Designing a nanobody against an archaeal zinc-binding protein

A binder for this site on an archaeal zinc-binding protein had two kinds of chemistry to satisfy. A strand offered backbone groups that need well-aimed hydrogen bonds to make up for lost water, while the neighbouring helices offered greasy side chains to cover. All structures and effects on binding here came from computational prediction, and none was measured.

Target: MRVGVVICGANAERGMIMERAVELYSKKYFDRVIQFSACTVAPSPVILSMSGVEGKHLVSVNGCRSRCADLILNKNGVEPRMSVVMDDVIDRPLGKCESCTAFVFPDITEEEATRMAEAIGQAVEEASKD

Starting nanobody: QVQLVETGGGLVQPGGSLRLSCTASGFTFGYNISTWYRQAPGKQRELVAVIVERTGMTNYTDSVRGRFTISRDNTKNMVYLQMNSLKPEDTAVYYCNVGNYGSWGQGTQVTVSS

The predicted pose of the binder on its target:
Amino acid sequence: MRVGVVICGANAERGMIMERAVELYSKKYFDRVIQFSACTVAPSPVILSMSGVEGKHLVSVNGCRSRCADLILNKNGVEPRMSVVMDDVIDRPLGKCESCTAFVFPDITEEEATRMAEAIGQAVEEASKD
Amino acid sequence: QVQLVETGGGLVQPGGSLRLSCTASGFTFGYNISTWYRQAPGKQRELVAVIVERTGMTNYTDSVRGRFTISRDNTKNMVYLQMNSLKPEDTAVYYCNVGNYGSWGQGTQVTVSS
């Protein structure tokens, strides 16, 4: 039984954290997940069923509180079993998701990426039940 | 930053063949799916083919099943769409996605006309 993971990666600092977190969690969950970008789901939600993933085995991963991955799924009548939002995982204020207002690239920490990867992994474990 | 370049489109007669290529550059992470989509004038972008990288599982929309084949070369970080027995209904701009989170590429035009 495979869990589908639908990811909105966000931009700038959030995108850097997400990219590293995805690298970390996917190494552990290699055989158990199929990963989608939210931008591929938006125009054709049928991609989920064509890939062998059903709604109760879906995790959404949102790069910010706009929850774009959730909105895309909900607009198409799909409710994820678990939803991860980066702002609920990372304890510090993060920059805006949709715009880069500065050219300073913050130093993300391996700790932040690890915490995000652990949150995604926990959601995958929960979504794999039943 | 991931960049997508679709190539291989062109003008062909019905019954002809084309092979589309998608080159992805930049860092790729996770075990994503790879896809081809197409968009005809005045229509919504639609899924054509999917390949799950990890398992090699493929699937297709019904209108192309048996005529199109999606494949991926992990050593070259390339995705292909072999299109055989082309029909006028296949006329569209074709787009790939290799699991990147950014916007779509420019696509490659396929025109099938007699």

Numbering runs sequentially along each chain, without an antibody scheme. At the start, the binder's CDR1 lay across the strand and the helix around target Val22, CDR2 reached target Met50, and CDR3 sat by target Ser37. Each variant was built on the current lead and compared with it.

1. With Phe29 to Ser applied in CDR1, predicted binding was greatly enhanced. The phenyl ring had rested against target Glu19, Val22 and Glu23, whereas serine made no lasting contact. Binder Tyr31 left target Ser26 and Phe30, while binder Asn32 settled against that Phe30 and traded its hydrogen bond to target Gln35 for bonds to the backbone of Val33 and Gln35. Removing a bulky ring from between acidic residues may have let the loop fit the strand better. This became the current lead.

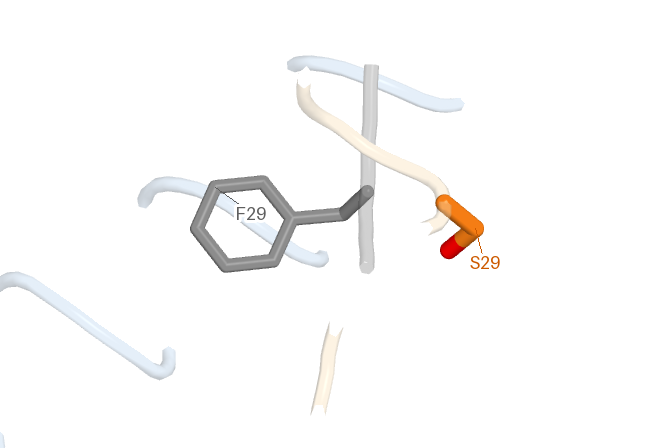
Phe29 to Ser, with the old binder overlaid on the new pose and no target residue near enough to draw; close-ups show old side chains in gray, new ones in orange and target residues in blue. Dashes in these pictures mark polar contacts in a single prediction; a bond that most other predictions lack is treated as absent in the text.

2. Gly30 to Asp in CDR1 and Thr55 to Ile in CDR2 together produced tighter predicted binding. Asp30 lay against target Phe30, which glycine had only grazed. Ile55 had no stable partner, where threonine had brushed target Arg2. Binder Ile33 gained contact with target Ile47, and the backbone hydrogen bond to target Ser37 passed from binder Asn100 to Tyr101. Better coverage of nonpolar surface may have helped, though neither mutation could be credited alone. Both were carried forward.

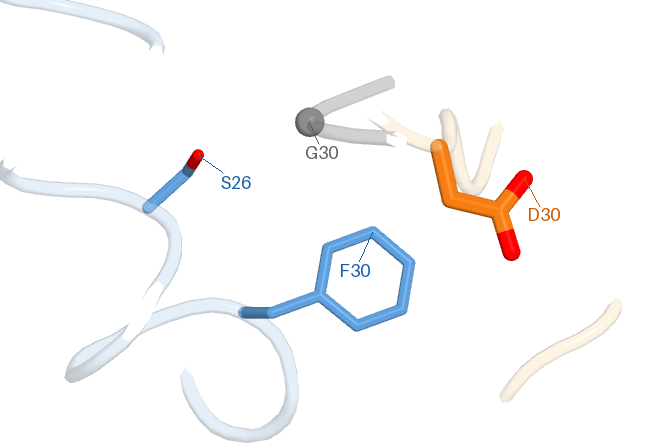
Gly30 to Asp, with target Ser26 and Phe30.

3. Carrying Asp30 to Tyr and Ile55 to Gly, the binder was predicted to bind like the current lead. Tyrosine leaned on target Phe30 as aspartate had, and position 55 still lacked a steady partner. Unless the effects cancelled, neither the acid nor the isoleucine was essential here. The lead was unchanged.

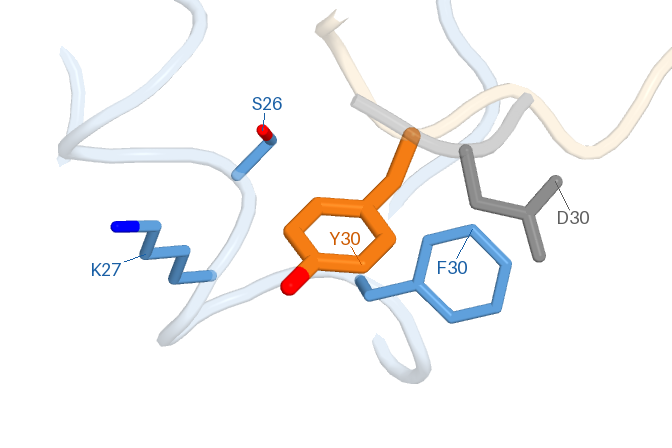
Asp30 to Tyr, with target Ser26, Lys27 and Phe30.

4. Asn32 to Phe in CDR1, combined with Gly99 to Trp in CDR3, sharply reduced predicted binding. Phe32 reached target Val22 and Gln35, but its ring could not replace asparagine's hydrogen bond to the target Val33 backbone. Trp99 pressed on target Ile7 and Val22, where glycine had skimmed the strand. Binder Arg54 also lost its salt bridge to target Asp31. The rings plausibly displaced a better polar fit, and the pair was dropped.

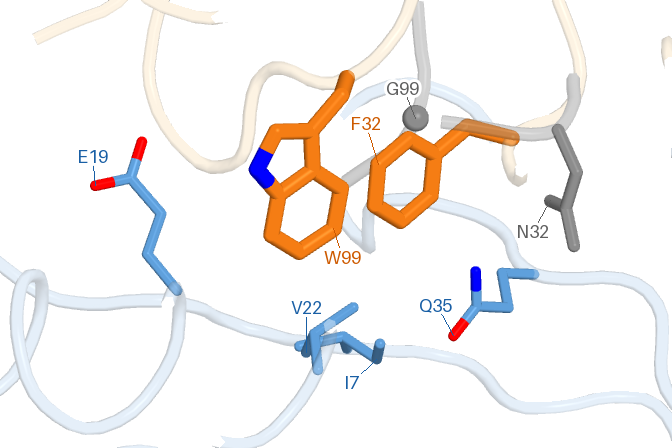
Asn32 to Phe and Gly99 to Trp, with the old binder overlaid on the new pose beside target Ile7, Glu19, Val22 and Gln35.

5. Tyr31 to Ile in CDR1 plus Gly102 to Lys in CDR3 amounted to a neutral change in predicted binding. Position 31 only brushed target Phe30 either way. Lysine stretched beyond glycine's reach to target Gly9, hydrogen bonding to Asn11 and the Ala10 backbone, while binder Ile33 lost target Ile47. Bonds made by a flexible side chain often barely repay the cost of ordering and desolvating it, which may have applied here. Neither mutation was kept.

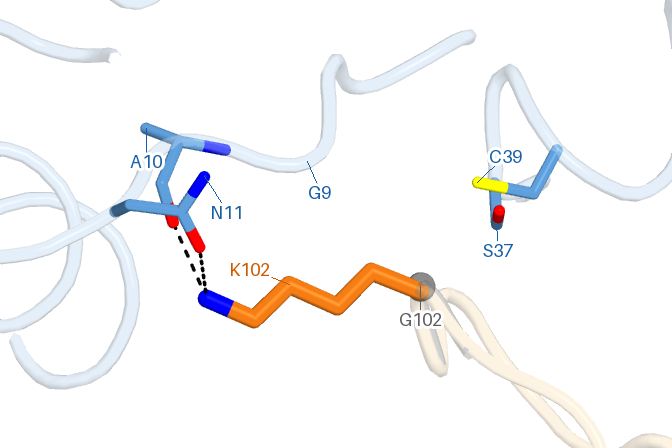
Gly102 to Lys, with target Gly9, Ala10, Asn11, Ser37 and Cys39.

6. Given Gly102 to Asn alone, the binder was expected to bind as before. Asparagine touched target Gly9, and binder Asn100 picked up target Ser37. There was evidently room for a neutral polar side chain, but filling it brought no clear benefit, so glycine stayed.

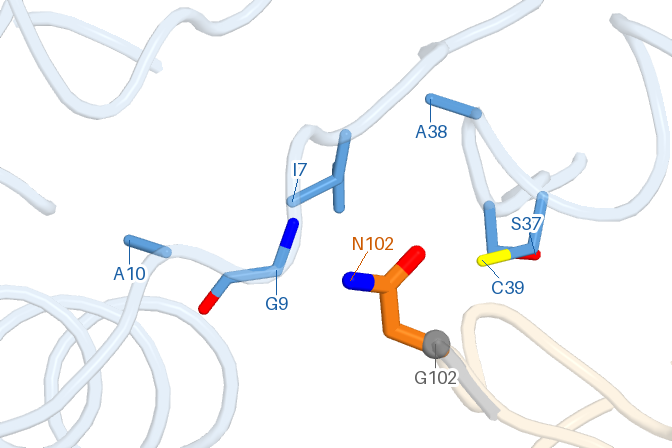
Gly102 to Asn, with target Ile7, Gly9, Ala10, Ser37 and Cys39.

7. With Val50 to Leu in CDR2 and Asn100 to Val in CDR3, predicted binding was reduced. Leucine still sat on target Met50, but Val100 gave up asparagine's contact with target Ile7. Binder Ile33 lost target Ile34, binder Val52 lost target Ser51, and the Arg54 salt bridge broke. A longer side chain at 50 could have nudged CDR2 outward, or the loss in CDR3 could have been responsible. The lead stood.

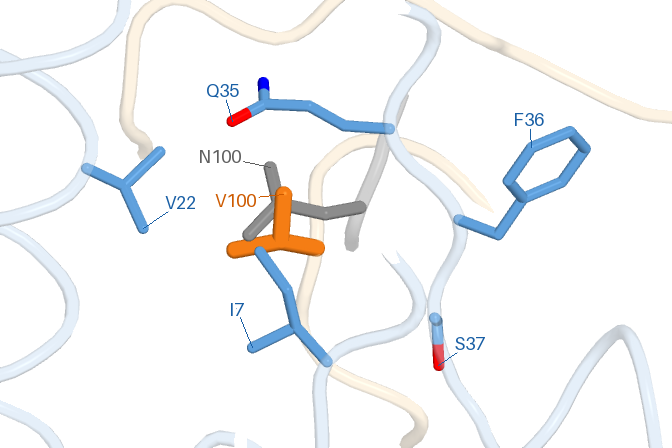
Asn100 to Val, with target Ile7, Val22, Gln35, Phe36 and Ser37.

8. Thr28 to Val in CDR1 produced much looser predicted binding. Threonine had only grazed target Glu19 and Glu23, and valine held no contact. Yet the pose shifted: binder Asn32 lost its bond to the target Val33 backbone, and binder Val52 left target Ile34 and Ser51. Since these side chains are nearly the same shape, the hydroxyl probably mattered, perhaps by organizing the loop or suiting its acidic neighbours. Threonine was retained.

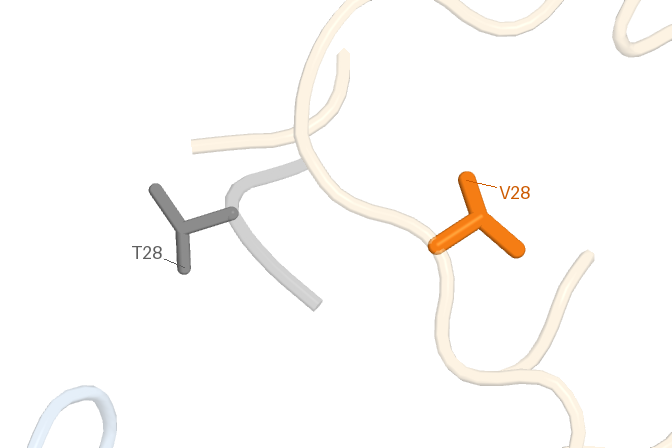
Thr28 to Val, with the old binder overlaid on the new pose and no target residue within drawing range.

9. Carrying Thr28 to Ser and Val50 to Ala, the binder was predicted to bind far worse. No reliable pose emerged, so the new contacts were unknown. Serine kept the hydroxyl but lost a methyl, while alanine removed much of the side chain that had covered target Met50. Either could have been costly, and both were discarded.

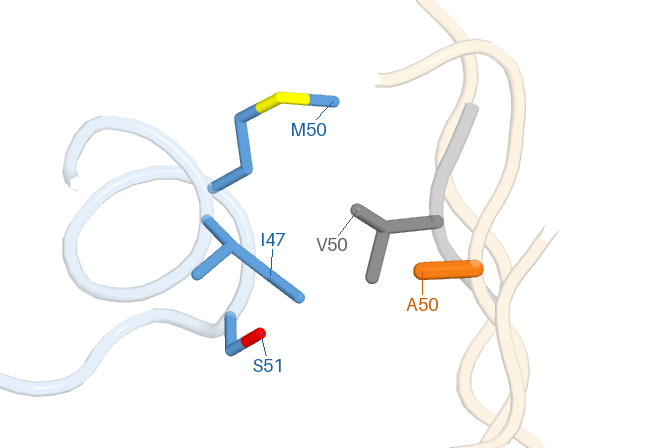
Val50 to Ala, with target Ile47, Met50 and Ser51.

10. Asp30 to Asn with Thr35 to Ile, both in CDR1, greatly reduced predicted binding. Again the complex could not be placed with confidence. In the lead, Asp30 touched target Phe30 and Thr35 touched target Ile47. Because variant 3 had tolerated losing the acid, crowding by the larger Ile35 seemed the likelier cause, though it was never tested alone. The lead remained.

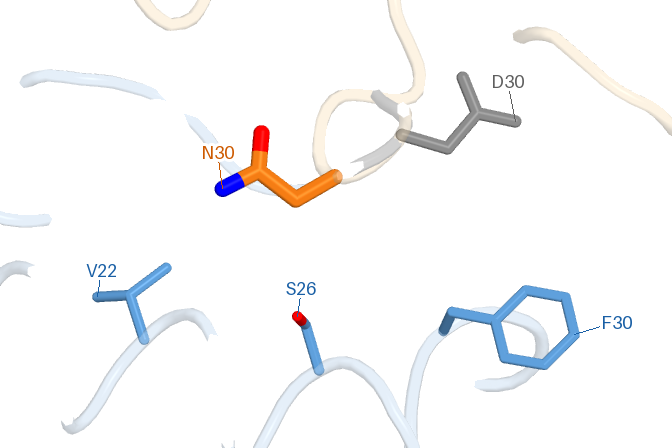
Asp30 to Asn, with target Val22, Ser26 and Phe30.

11. Ser29 to Ala in CDR1 and Tyr101 to Asn in CDR3 were, together, neutral for predicted binding. Alanine met target Val22, where serine had brushed Ser26. Asn101 preserved the hydrogen bond to target Ser37, understandably, since it came from the binder's backbone. Position 29 thus appeared to accept another small residue, and the ring at 101 looked dispensable. Neither change was adopted.

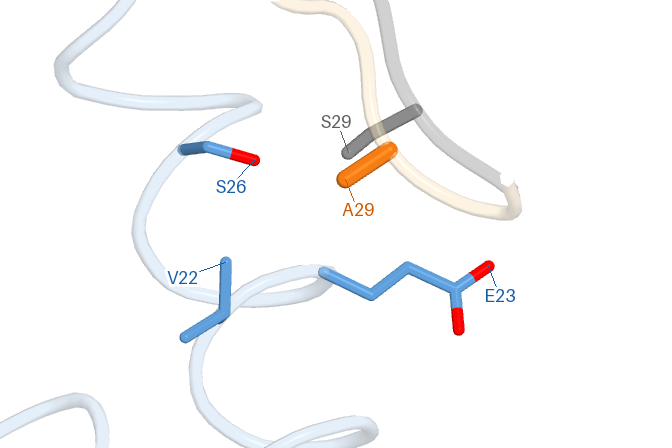
Ser29 to Ala, with target Val22, Glu23 and Ser26.

12. Given Asp30 to Tyr and Gly102 to Ala, the binder was expected to bind much less readily. This time Tyr30 lay on target Ser26 instead of Phe30, and Ala102 lost glycine's light touch on target Ser37 and Cys39. Tyr30 had been tolerated in variant 3, which cast suspicion on alanine or the combination. Size alone was no explanation, since lysine and asparagine had fitted at 102, and the contacts left the cause unclear. The pair was set aside.

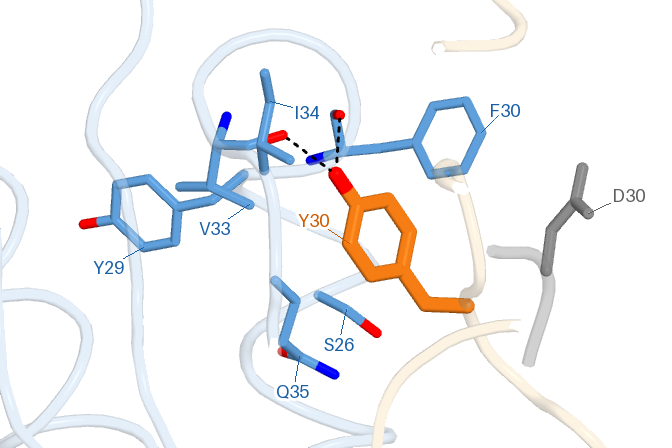
Asp30 to Tyr, with target Ser26, Tyr29, Phe30 and Gln35.

13. With Asn97 to Arg applied in CDR3, predicted binding fell steeply. Asparagine had nestled against target Thr40, and with arginine there was no trustworthy pose. A long, charged side chain probably could not be accommodated in that spot. Asn97 stayed.

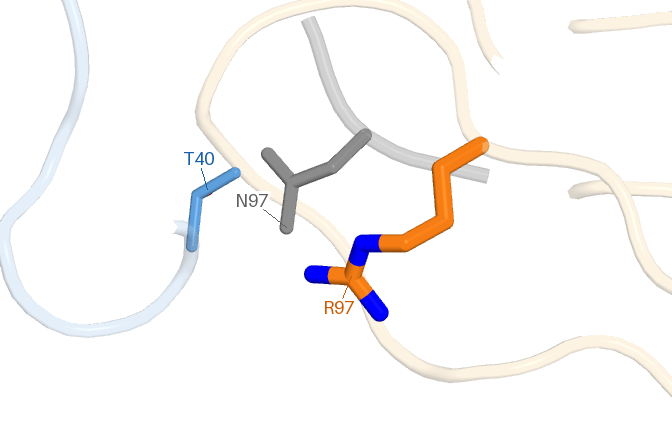
Asn97 to Arg, with target Thr40.

14. Tyr31 to Phe in CDR1 and Met57 to Leu in CDR2 produced tighter predicted binding. Phe31 had no persistent contact, where tyrosine had grazed target Phe30, and Leu57 rested on target Ser51 just as methionine had. The contacts did not explain the gain. Leucine's lower flexibility or a subtle change in CDR1 shape might have contributed. This pair became the current lead.

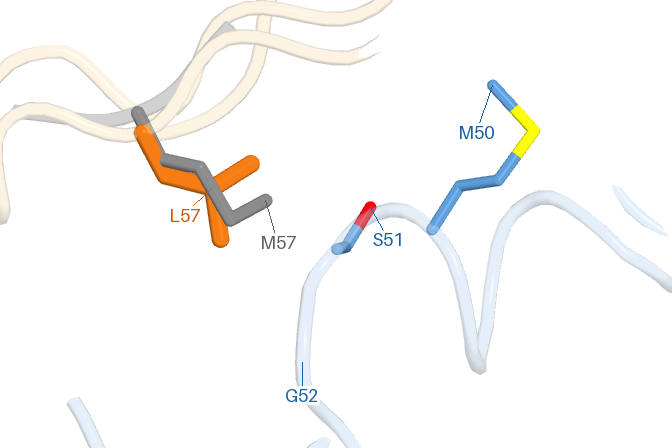
Met57 to Leu, with target Met50, Ser51 and Gly52.

15. Carrying Asn59 to Tyr in CDR2 and Asn97 to Gln in CDR3, the binder was predicted to bind far worse. It adopted a different pose. Asn59 had both covered target Met50 and hydrogen bonded to its backbone, whereas tyrosine lay on target Val46. Gln97 left target Thr40 and merely skimmed Ser37. The short amides apparently suited these positions, although the loss could not be divided between them. Both asparagines were kept.

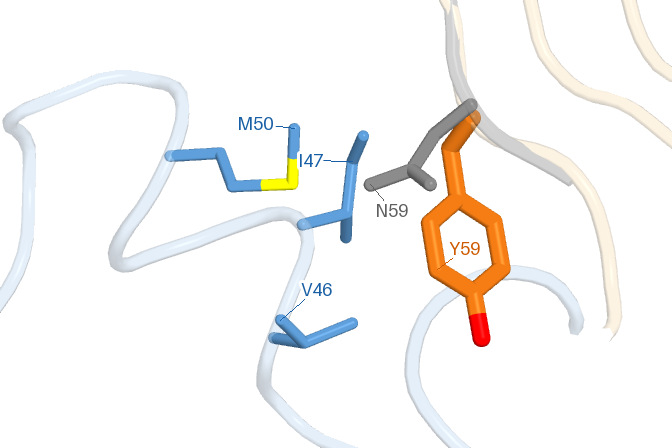
Asn59 to Tyr, with the old binder overlaid on the new pose beside target Val46, Ile47 and Met50.

16. Val52 to Lys in CDR2, together with Gly99 to His in CDR3, sharply reduced predicted binding. Valine had fitted against target Ile34 and Ser51. In a shifted pose, lysine instead hydrogen bonded to the backbone of target Phe30 and Val33, and binder Asn32 lost its bonds to those same residues. His99 only brushed target Ser37. Lysine may have displaced Asn32 while giving up valine's packing, though this was also the second large loss involving a ring at 99. The lead was unchanged.

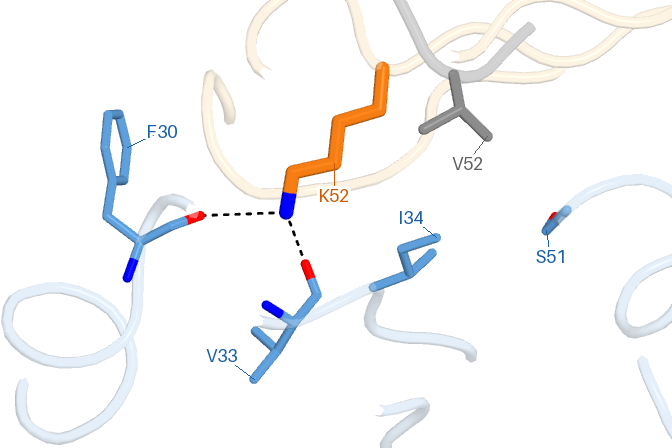
Val52 to Lys, with target Phe30, Val33, Ile34 and Ser51.

17. Gly102 to Glu was a large downgrade to predicted binding. Glutamate made only glancing contact with target Gly9, Ala10, Ser37 and Cys39, while binder Asn32 lost target Met1 and its bond to the Val33 backbone. Unlike lysine, glutamate found no hydrogen bond, so it may have been partly desolvated without compensation. That would not account for the alanine variant, however. Glycine was retained.

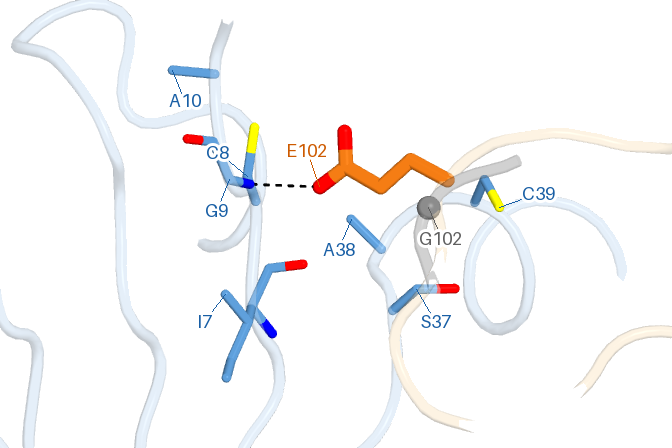
Gly102 to Glu, with target Ile7, Gly9, Ala10, Ser37 and Cys39.

The best design overall was variant 14, carrying Phe29 to Ser, Gly30 to Asp, Tyr31 to Phe, Thr55 to Ile and Met57 to Leu. It had a confidently modelled interface and was predicted to bind far better than the starting nanobody.

Final nanobody: QVQLVETGGGLVQPGGSLRLSCTASGFTSDFNISTWYRQAPGKQRELVAVIVERIGLTNYTDSVRGRFTISRDNTKNMVYLQMNSLKPEDTAVYYCNVGNYGSWGQGTQVTVSS

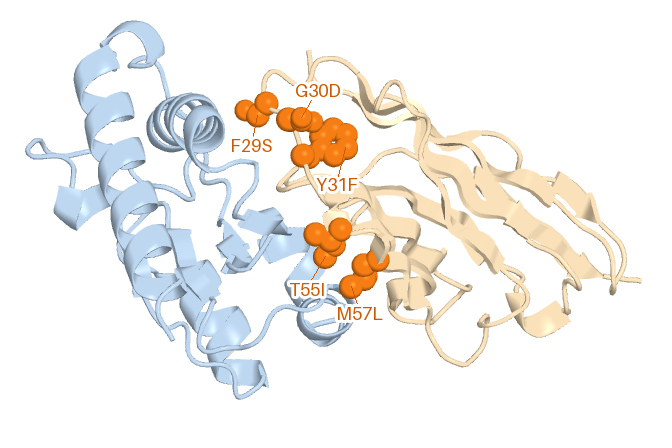
The final complex, with the target in pale blue, the binder in pale orange and side chains that differ from the start as orange spheres.

For this target, the predictions favored compact nonpolar packing surrounded by hydrogen bonds to the target's backbone. Binder Ile33, Thr35, Leu47, Val50 and Val52 covered the patch formed by target Ile34, Phe36, Ile47 and Met50, with Leu57 alongside on Ser51. Short amides suited binder position 32, bonding to the backbone of target Phe30 and Val33, position 59, bonding to that of Met50, and position 97, against Thr40. Framework Tyr37 bonded to the target Thr40 backbone and Arg54 paired with target Asp31, though neither was mutated. The binder's own backbone reached target Ser44 from position 47 and Ser37 from position 101.

The predictions also favored a small residue at binder position 29 and threonine at 28, although neither made much contact, with glycine a safe choice at 102. The clearest things to avoid were Val28, Phe29, Arg97 and Glu102, each isolated by a single mutation. Evidence from pairs also argued against rings at 32, 59 and 99, lysine at 52, and resizing 35 or 50. Added contacts tended to bring no predicted benefit when they came at the expense of the fit around Asn32 and Val52.